Researcher: The target is the growth inhibitor PemK from Rhizobiaceae: MIRIERGSIYTVTAKGAYTGKPRPAIVLQTADLRLESIIVLPLTTDSVEESIVRVGIPPSASNGLRILSYAMCDKISTVPVANLKEKIGRIDDLELKKIEAALLTVLGFSD

The starting design is a 70-residue minibinder: SAAEKLRRLVDRLRRAGMPQEDIESFVAVAYLLMVRNGILPSSREDEREVRRVLESVFTDPEILEKVLRQ

Co-folded model of the target and the binder:
Amino acid sequence: MIRIERGSIYTVTAKGAYTGKPRPAIVLQTADLRLESIIVLPLTTDSVEESIVRVGIPPSASNGLRILSYAMCDKISTVPVANLKEKIGRIDDLELKKIEAALLTVLGFSD
Amino acid sequence: SAAEKLRRLVDRLRRAGMPQEDIESFVAVAYLLMVRNGILPSSREDEREVRRVLESVFTDPEILEKVLRQ
Repeated sequence: MIRIERGSIYTVTAKGAYTGKPRPAIVLQTADLRLESIIVLPLTTDSVEESIVRVGIPPSASNGLRILSYAMCDKISTVPVANLKEKIGRIDDLELKKIEAALLTVLGFSD
Repeated sequence: SAAEKLRRLVDRLRRAGMPQEDIESFVAVAYLLMVRNGILPSSREDEREVRRVLESVFTDPEILEKVLRQ
């Protein structure tokens, strides 16, 4: 099994797998912690897609994004590891820290 | 306290009817984020309570050890 690193961006099919095209998502948890499922955070390029808490991620060579994308921190998903299709890249530590701070708010840890 | 934050999260997820497998995944990530962001037990008593909350969520000792190690 290929080691899946926290902060990596993969294309991911939705749970249930009938919805068609994979979308990019950031891996929040390594597969080492749980063998069958993994927590991911979906990315969107749609500036009007509804999300209450989002973090902008500019494209870079290391993260592999083509345009400014947004991590939708209020839309955490748990997906089967088999639903991770292609690795696009990996976000840097600064971007991961911003996402983590936003997630603390979503999880109720910021007060 | 760190224990109170975890307990509130677990209670919220359970009240929402989240399946146990998903609760385990979310709590594992939540604990990792707490540690990485300096939300740590403030006393030995808080540390014991954090462990008790995690033990109530993770029934497989191997997974519990991985969560505690991260």

How does it sit on the target?

Modeller: All structures and outcomes here are computed predictions, untested by experiment. The binder's second helix supplies most of the interface. Its S25, F26 and V29 cover a patch around target I39 and I76, while its L33, R36 and N37 meet the target helix bearing E100, L103 and L104. Binder K5, L9, A30 and M34 gather around target F109, and the fourth helix rests against target L33.

Researcher: Binder L32, in the second helix, lies against target R6. Is L32Y affinity-enhancing, affinity-reducing or neutral?

Modeller: Affinity-enhancing, as predicted, so this mutant becomes the parent for further substitutions. Tyrosine keeps the contact with target R6, and binder D22 and F26 now reach target T78. An aromatic ring may suit arginine's flat, charged group better than leucine does.

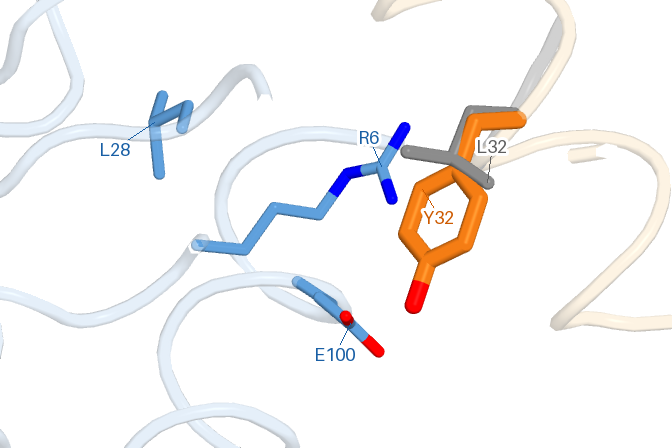
L32Y near target R6, L28 and E100, with the old side chain gray, the new one orange and target residues blue. Only one of the repeated predictions is pictured each time, with dashes for its possible hydrogen bonds; some don't hold up in repeat predictions, and the text doesn't count them.

Researcher: Binder M34, on the same helix, touches target F109. Is M34V better, worse or the same as the parent for binding?

Modeller: About the same in the predictions, so methionine stays. Valine still reaches target F109, suggesting that a smaller hydrophobic side chain is enough here.

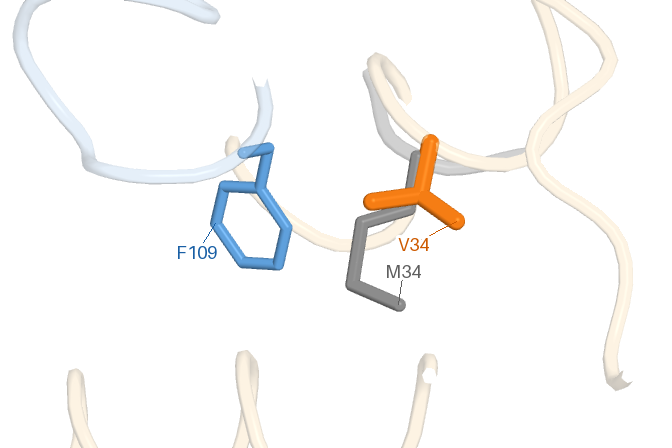
M34V beside target F109.

Researcher: Binder S25 hydrogen-bonds to target S37 and touches target I39, while binder N37 meets target L104. Would S25L+N37H be a stronger or weaker candidate?

Modeller: Stronger, the predictions suggest, and both substitutions carry forward. Leucine trades serine's hydrogen bonds for packing across target R34, S37, I39 and T78. Histidine keeps target L104, adds target K97 and hydrogen-bonds to target E100. Fuller packing at either site could explain the gain, and this mutant cannot separate them.

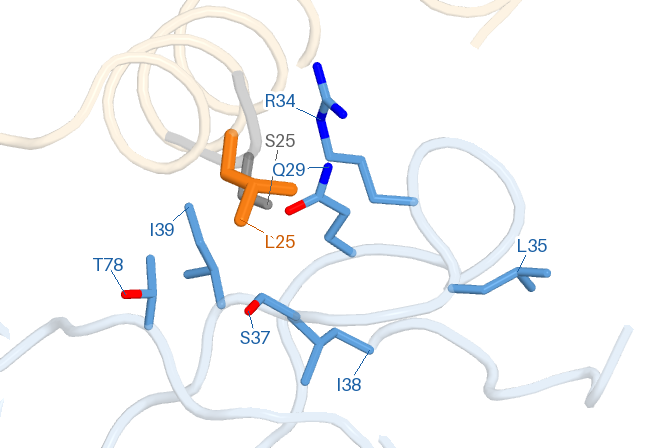
S25L among target R34, S37, I39 and T78.

Researcher: Binder E21 sits near the like-charged target E36. Binder Y32 touches target R6 and now hydrogen-bonds to target E100. Should I expect E21D+Y32D to boost binding?

Modeller: No, expect a decline, so the parent stands. Binder D21 has no stable contact, and binder D32 forms a salt bridge with target R6 but loses target E100. The bridge may be a poor exchange for the ring, though either substitution could contribute.

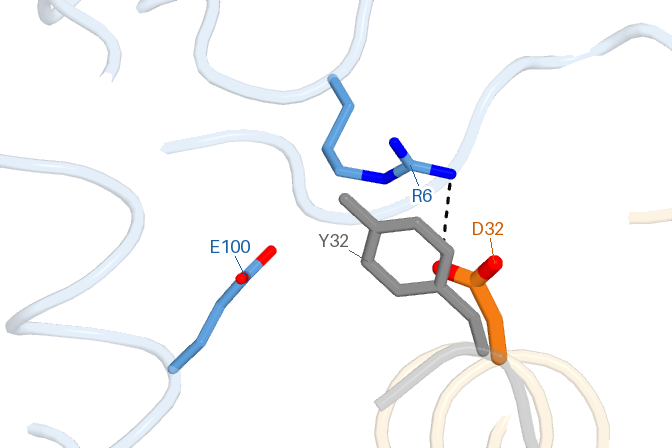
Y32D with target R6 and E100.

Researcher: Binder L25 spans target R34, S37, I39 and T78. With L25N, would the binder hold on more firmly?

Modeller: No, less firmly in the model, and leucine is kept. Asparagine hydrogen-bonds to target S37 and touches target Q29 and I39, but gives up target R34 and T78. Since the side chains are similar in size, this patch seems to reward hydrophobic packing over a hydrogen bond.

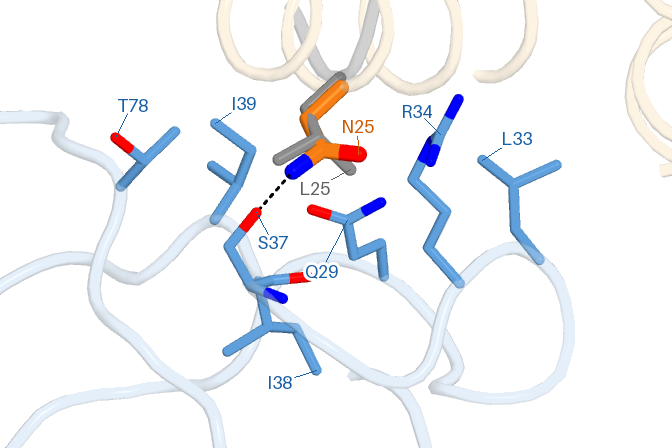
L25N among target Q29, R34, S37, I39 and T78.

Researcher: Binder F26 rests on target I39, I76 and T78, and binder H37 on target K97, E100 and L104. Does F26Y+H37L gain or lose affinity?

Modeller: It loses a great deal of predicted affinity and is dropped. Tyrosine leaves the phenylalanine's patch for target L107, leucine cannot hydrogen-bond to target E100, and binder D22 lets go of target T78. The added hydroxyl may fit that patch poorly, but the lost histidine could matter too.

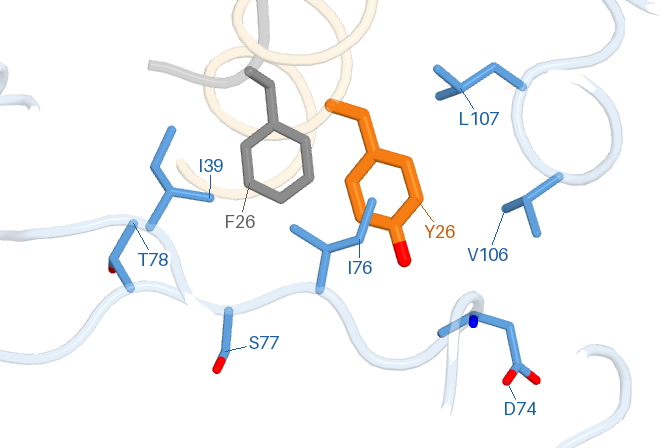
F26Y with target I39, I76, T78 and L107.

Researcher: The parent's H37 hydrogen-bonds to target E100, between target K97 and L104. How would you classify H37D?

Modeller: As strongly affinity-reducing in the predictions, so histidine stays. No reliable bound arrangement emerges, leaving no contacts to interpret. Repulsion between aspartate and target E100 is a plausible cause.

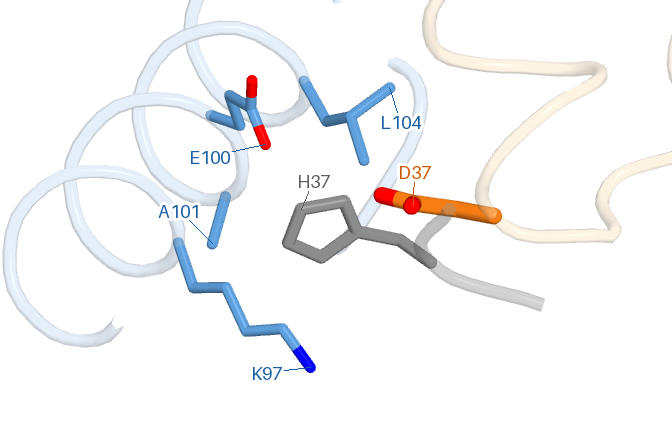
H37D with target K97, E100, A101 and L104.

Researcher: Binder L9, in the first helix, touches target F109, and binder L33 touches target E100 and L104. Is L9F+L33M better, worse or the same?

Modeller: Better for computed binding, and it becomes the parent. Phenylalanine reaches target L107 as well as F109, while methionine adds target L103. A larger ring and a longer, flexible chain probably fill this hydrophobic surface more completely, though neither can be credited alone.

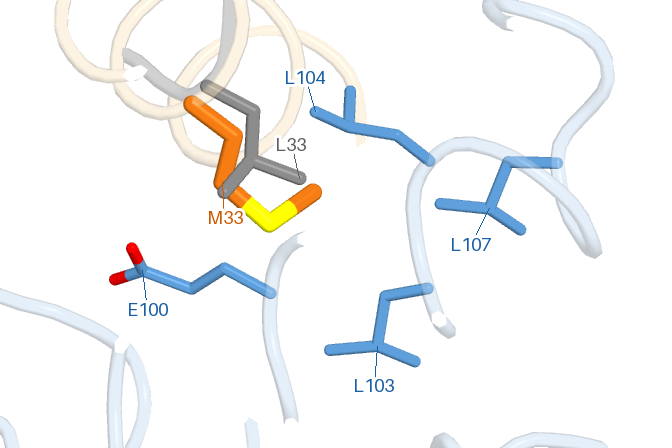
L33M beside target E100, L103, L104 and L107.

Researcher: Binder D22, early in the second helix, hydrogen-bonds to target T78. Binder R36 forms salt bridges with target D93 and E100. Would D22S+R36Y be stronger or weaker?

Modeller: Much weaker, it seems from the model, so neither is kept. Serine only grazes target T78, and tyrosine lies against target K97 with the salt bridges gone. Losing polar anchors at both ends of the helix is the likely reason.

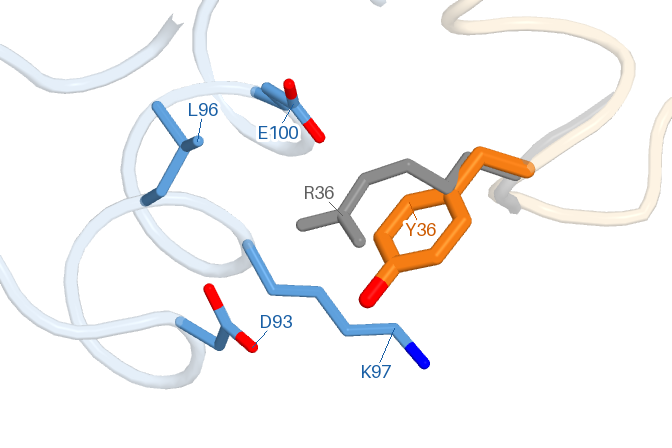
R36Y near target D93, K97 and E100.

Researcher: Binder I39, in a loop after that helix, contacts target L104 and F109. Should I expect a boost from I39V?

Modeller: No, expect little change, and the parent remains. Valine loses target L104 and just brushes target F109, while binder E21 gains hydrogen bonds to the backbone of target E36 and S37. The loop contact may be minor, or those bonds may compensate.

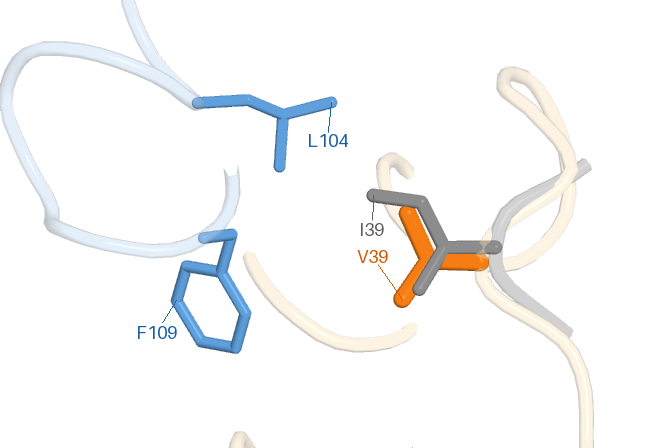
I39V with target L104 and F109.

Researcher: Binder F9 sits against target L107 and F109, and binder E21 has no lasting contact. Would F9W+E21D grip more firmly?

Modeller: No, the predicted grip is about as firm as before, and the mutant is set aside. Tryptophan keeps the same partners, and aspartate only skims target L35. The larger ring apparently adds nothing useful.

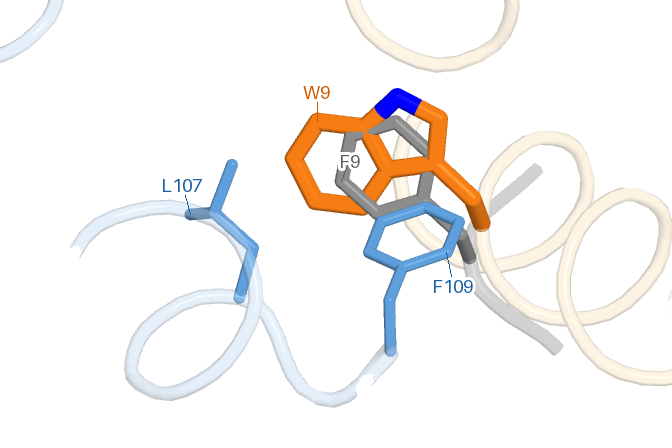
F9W beside target L107 and F109.

Researcher: Binder F26 now covers target I39, I76, S77 and T78. Does F26D gain or lose affinity against the parent?

Modeller: It loses heavily in modelled affinity, so phenylalanine stays. Aspartate hardly reaches target I39 and T78, and binder D22 and L25 also lose target T78. A short, charged side chain probably leaves this largely hydrophobic patch unfilled and loosens its neighbours.

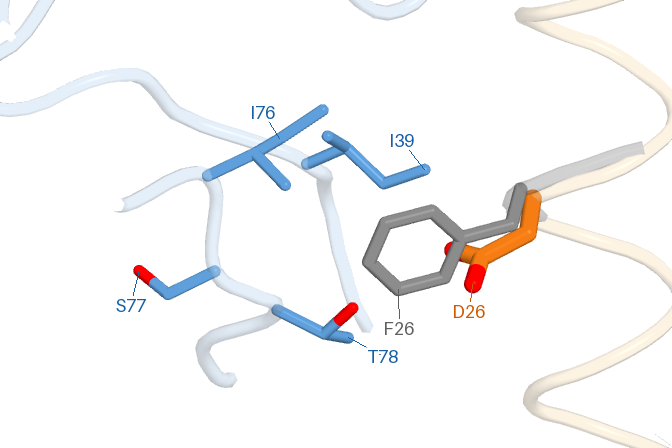
F26D among target I39, I76, S77 and T78.

Researcher: Binder L6, in the first helix, touches target F109, while binder E21 still lacks a steady partner. How does L6V+E21A classify?

Modeller: Neutral by prediction, leaving the parent unchanged. Valine makes only faint contact with target F109, alanine has no stable partner, and binder R8 gains a salt bridge to target D111. Both substituted positions look peripheral.

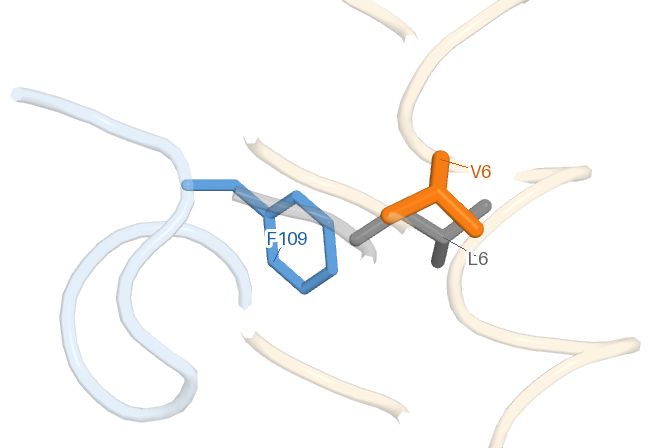
L6V beside target F109.

Researcher: Binder H37 contacts target K97, A101 and L104 and hydrogen-bonds to target E100. Binder I63, in the fourth helix, grazes target L33. Is H37K+I63K better, worse or the same?

Modeller: Worse for predicted binding, and it is not kept. Binder K37 retains only target L104, binder K63 lightly brushes target L33 and L35, and binder I39 loses its packing. Despite its charge, lysine seems unable to reproduce histidine's fit beside target E100, although I63K may share the blame.

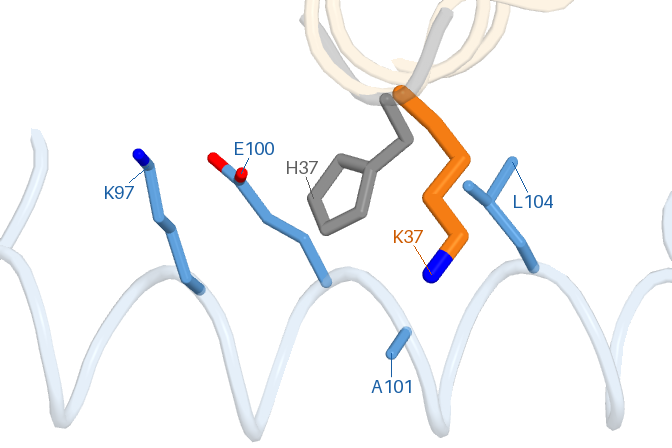
H37K with target K97, E100, A101 and L104.

Researcher: Binder Y32 leans on target R6, and binder R36 pairs with target D93 and E100. Would Y32D+R36P be a stronger or weaker candidate?

Modeller: Weaker, the model suggests, so the parent holds. Aspartate forms a salt bridge with target R6, while proline trades the arginine's bridges for a backbone hydrogen bond to target K97. The lost ring, the lost bridges and proline's tendency to disturb helices could all contribute.

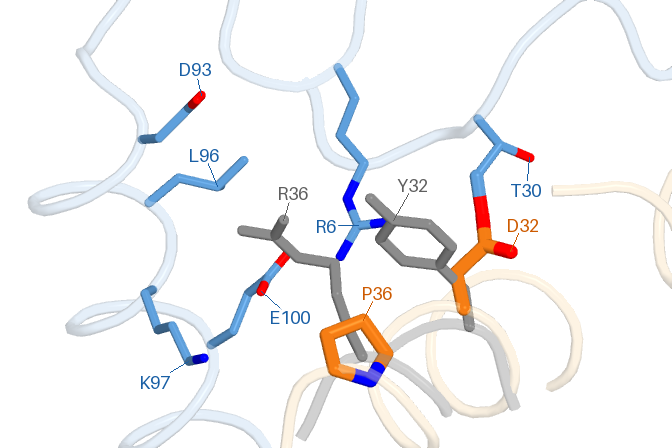
Y32D+R36P with target R6, D93, K97 and E100.

Researcher: Binder L25 contacts target S37, I39 and T78, and binder A28, a turn along, just reaches target L33. Should I expect L25F+A28G to boost binding?

Modeller: No, expect a steep decline, and neither carries forward. Phenylalanine keeps leucine's partners and adds target R34, glycine skims target Q29, and binder K66 loses its packing against target L33. These contacts do not explain so large a drop. The ring might crowd the site, or glycine might destabilize the helix.

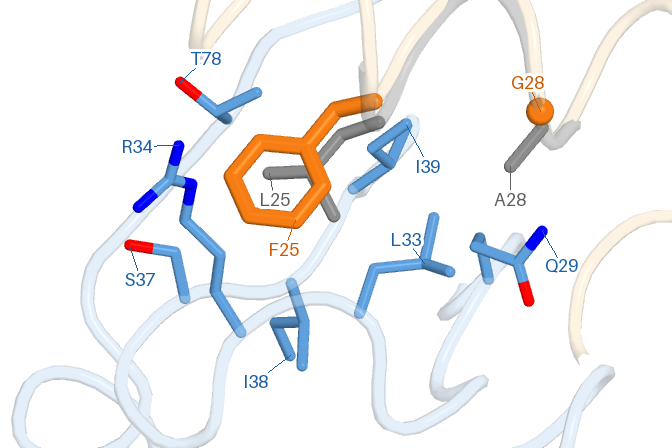
L25F+A28G among target Q29, L33, R34, S37, I39 and T78.

Researcher: Which design is best overall?

Modeller: The one carrying L9F+S25L+L32Y+L33M+N37H, which has a confidently modelled interface and is predicted to bind far better than the start. Its sequence is: SAAEKLRRFVDRLRRAGMPQEDIELFVAVAYYMMVRHGILPSSREDEREVRRVLESVFTDPEILEKVLRQ

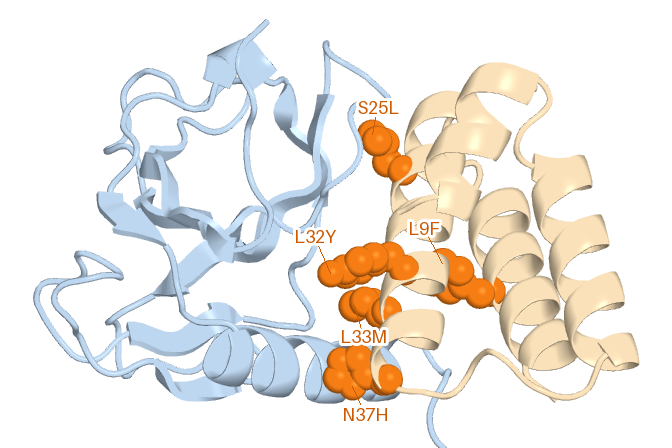
The whole final complex, with the target pale blue, the binder pale orange and side chains that differ from the start as orange spheres.

Researcher: What does this target want from a binder?

Modeller: The predictions favor a helix with a hydrophobic face and polar anchors at either end. Against target I39, I76 and T78, they favor phenylalanine at binder position 26 and leucine at 25, with binder V29 alongside and binder D22 hydrogen-bonding to target T78. Further along, they favor binder Y32 against target R6, binder R36 bridging target D93 and E100, and binder H37 combining packing with a hydrogen bond to target E100. Binder F9 and M33 provide hydrophobic cover for target L103, L104, L107 and F109. The evidence for binder positions 9, 22, 33 and 36 comes only from paired substitutions.

The clearest things to avoid in the binder are aspartate at 26 or 37 and asparagine at 25. Paired substitutions also argue against aspartate at 32, replacing R36 or H37, tyrosine at 26, and phenylalanine at 25 with glycine at 28. Binder positions 6, 21, 34 and 39 appear to tolerate smaller side chains, with no predicted gain.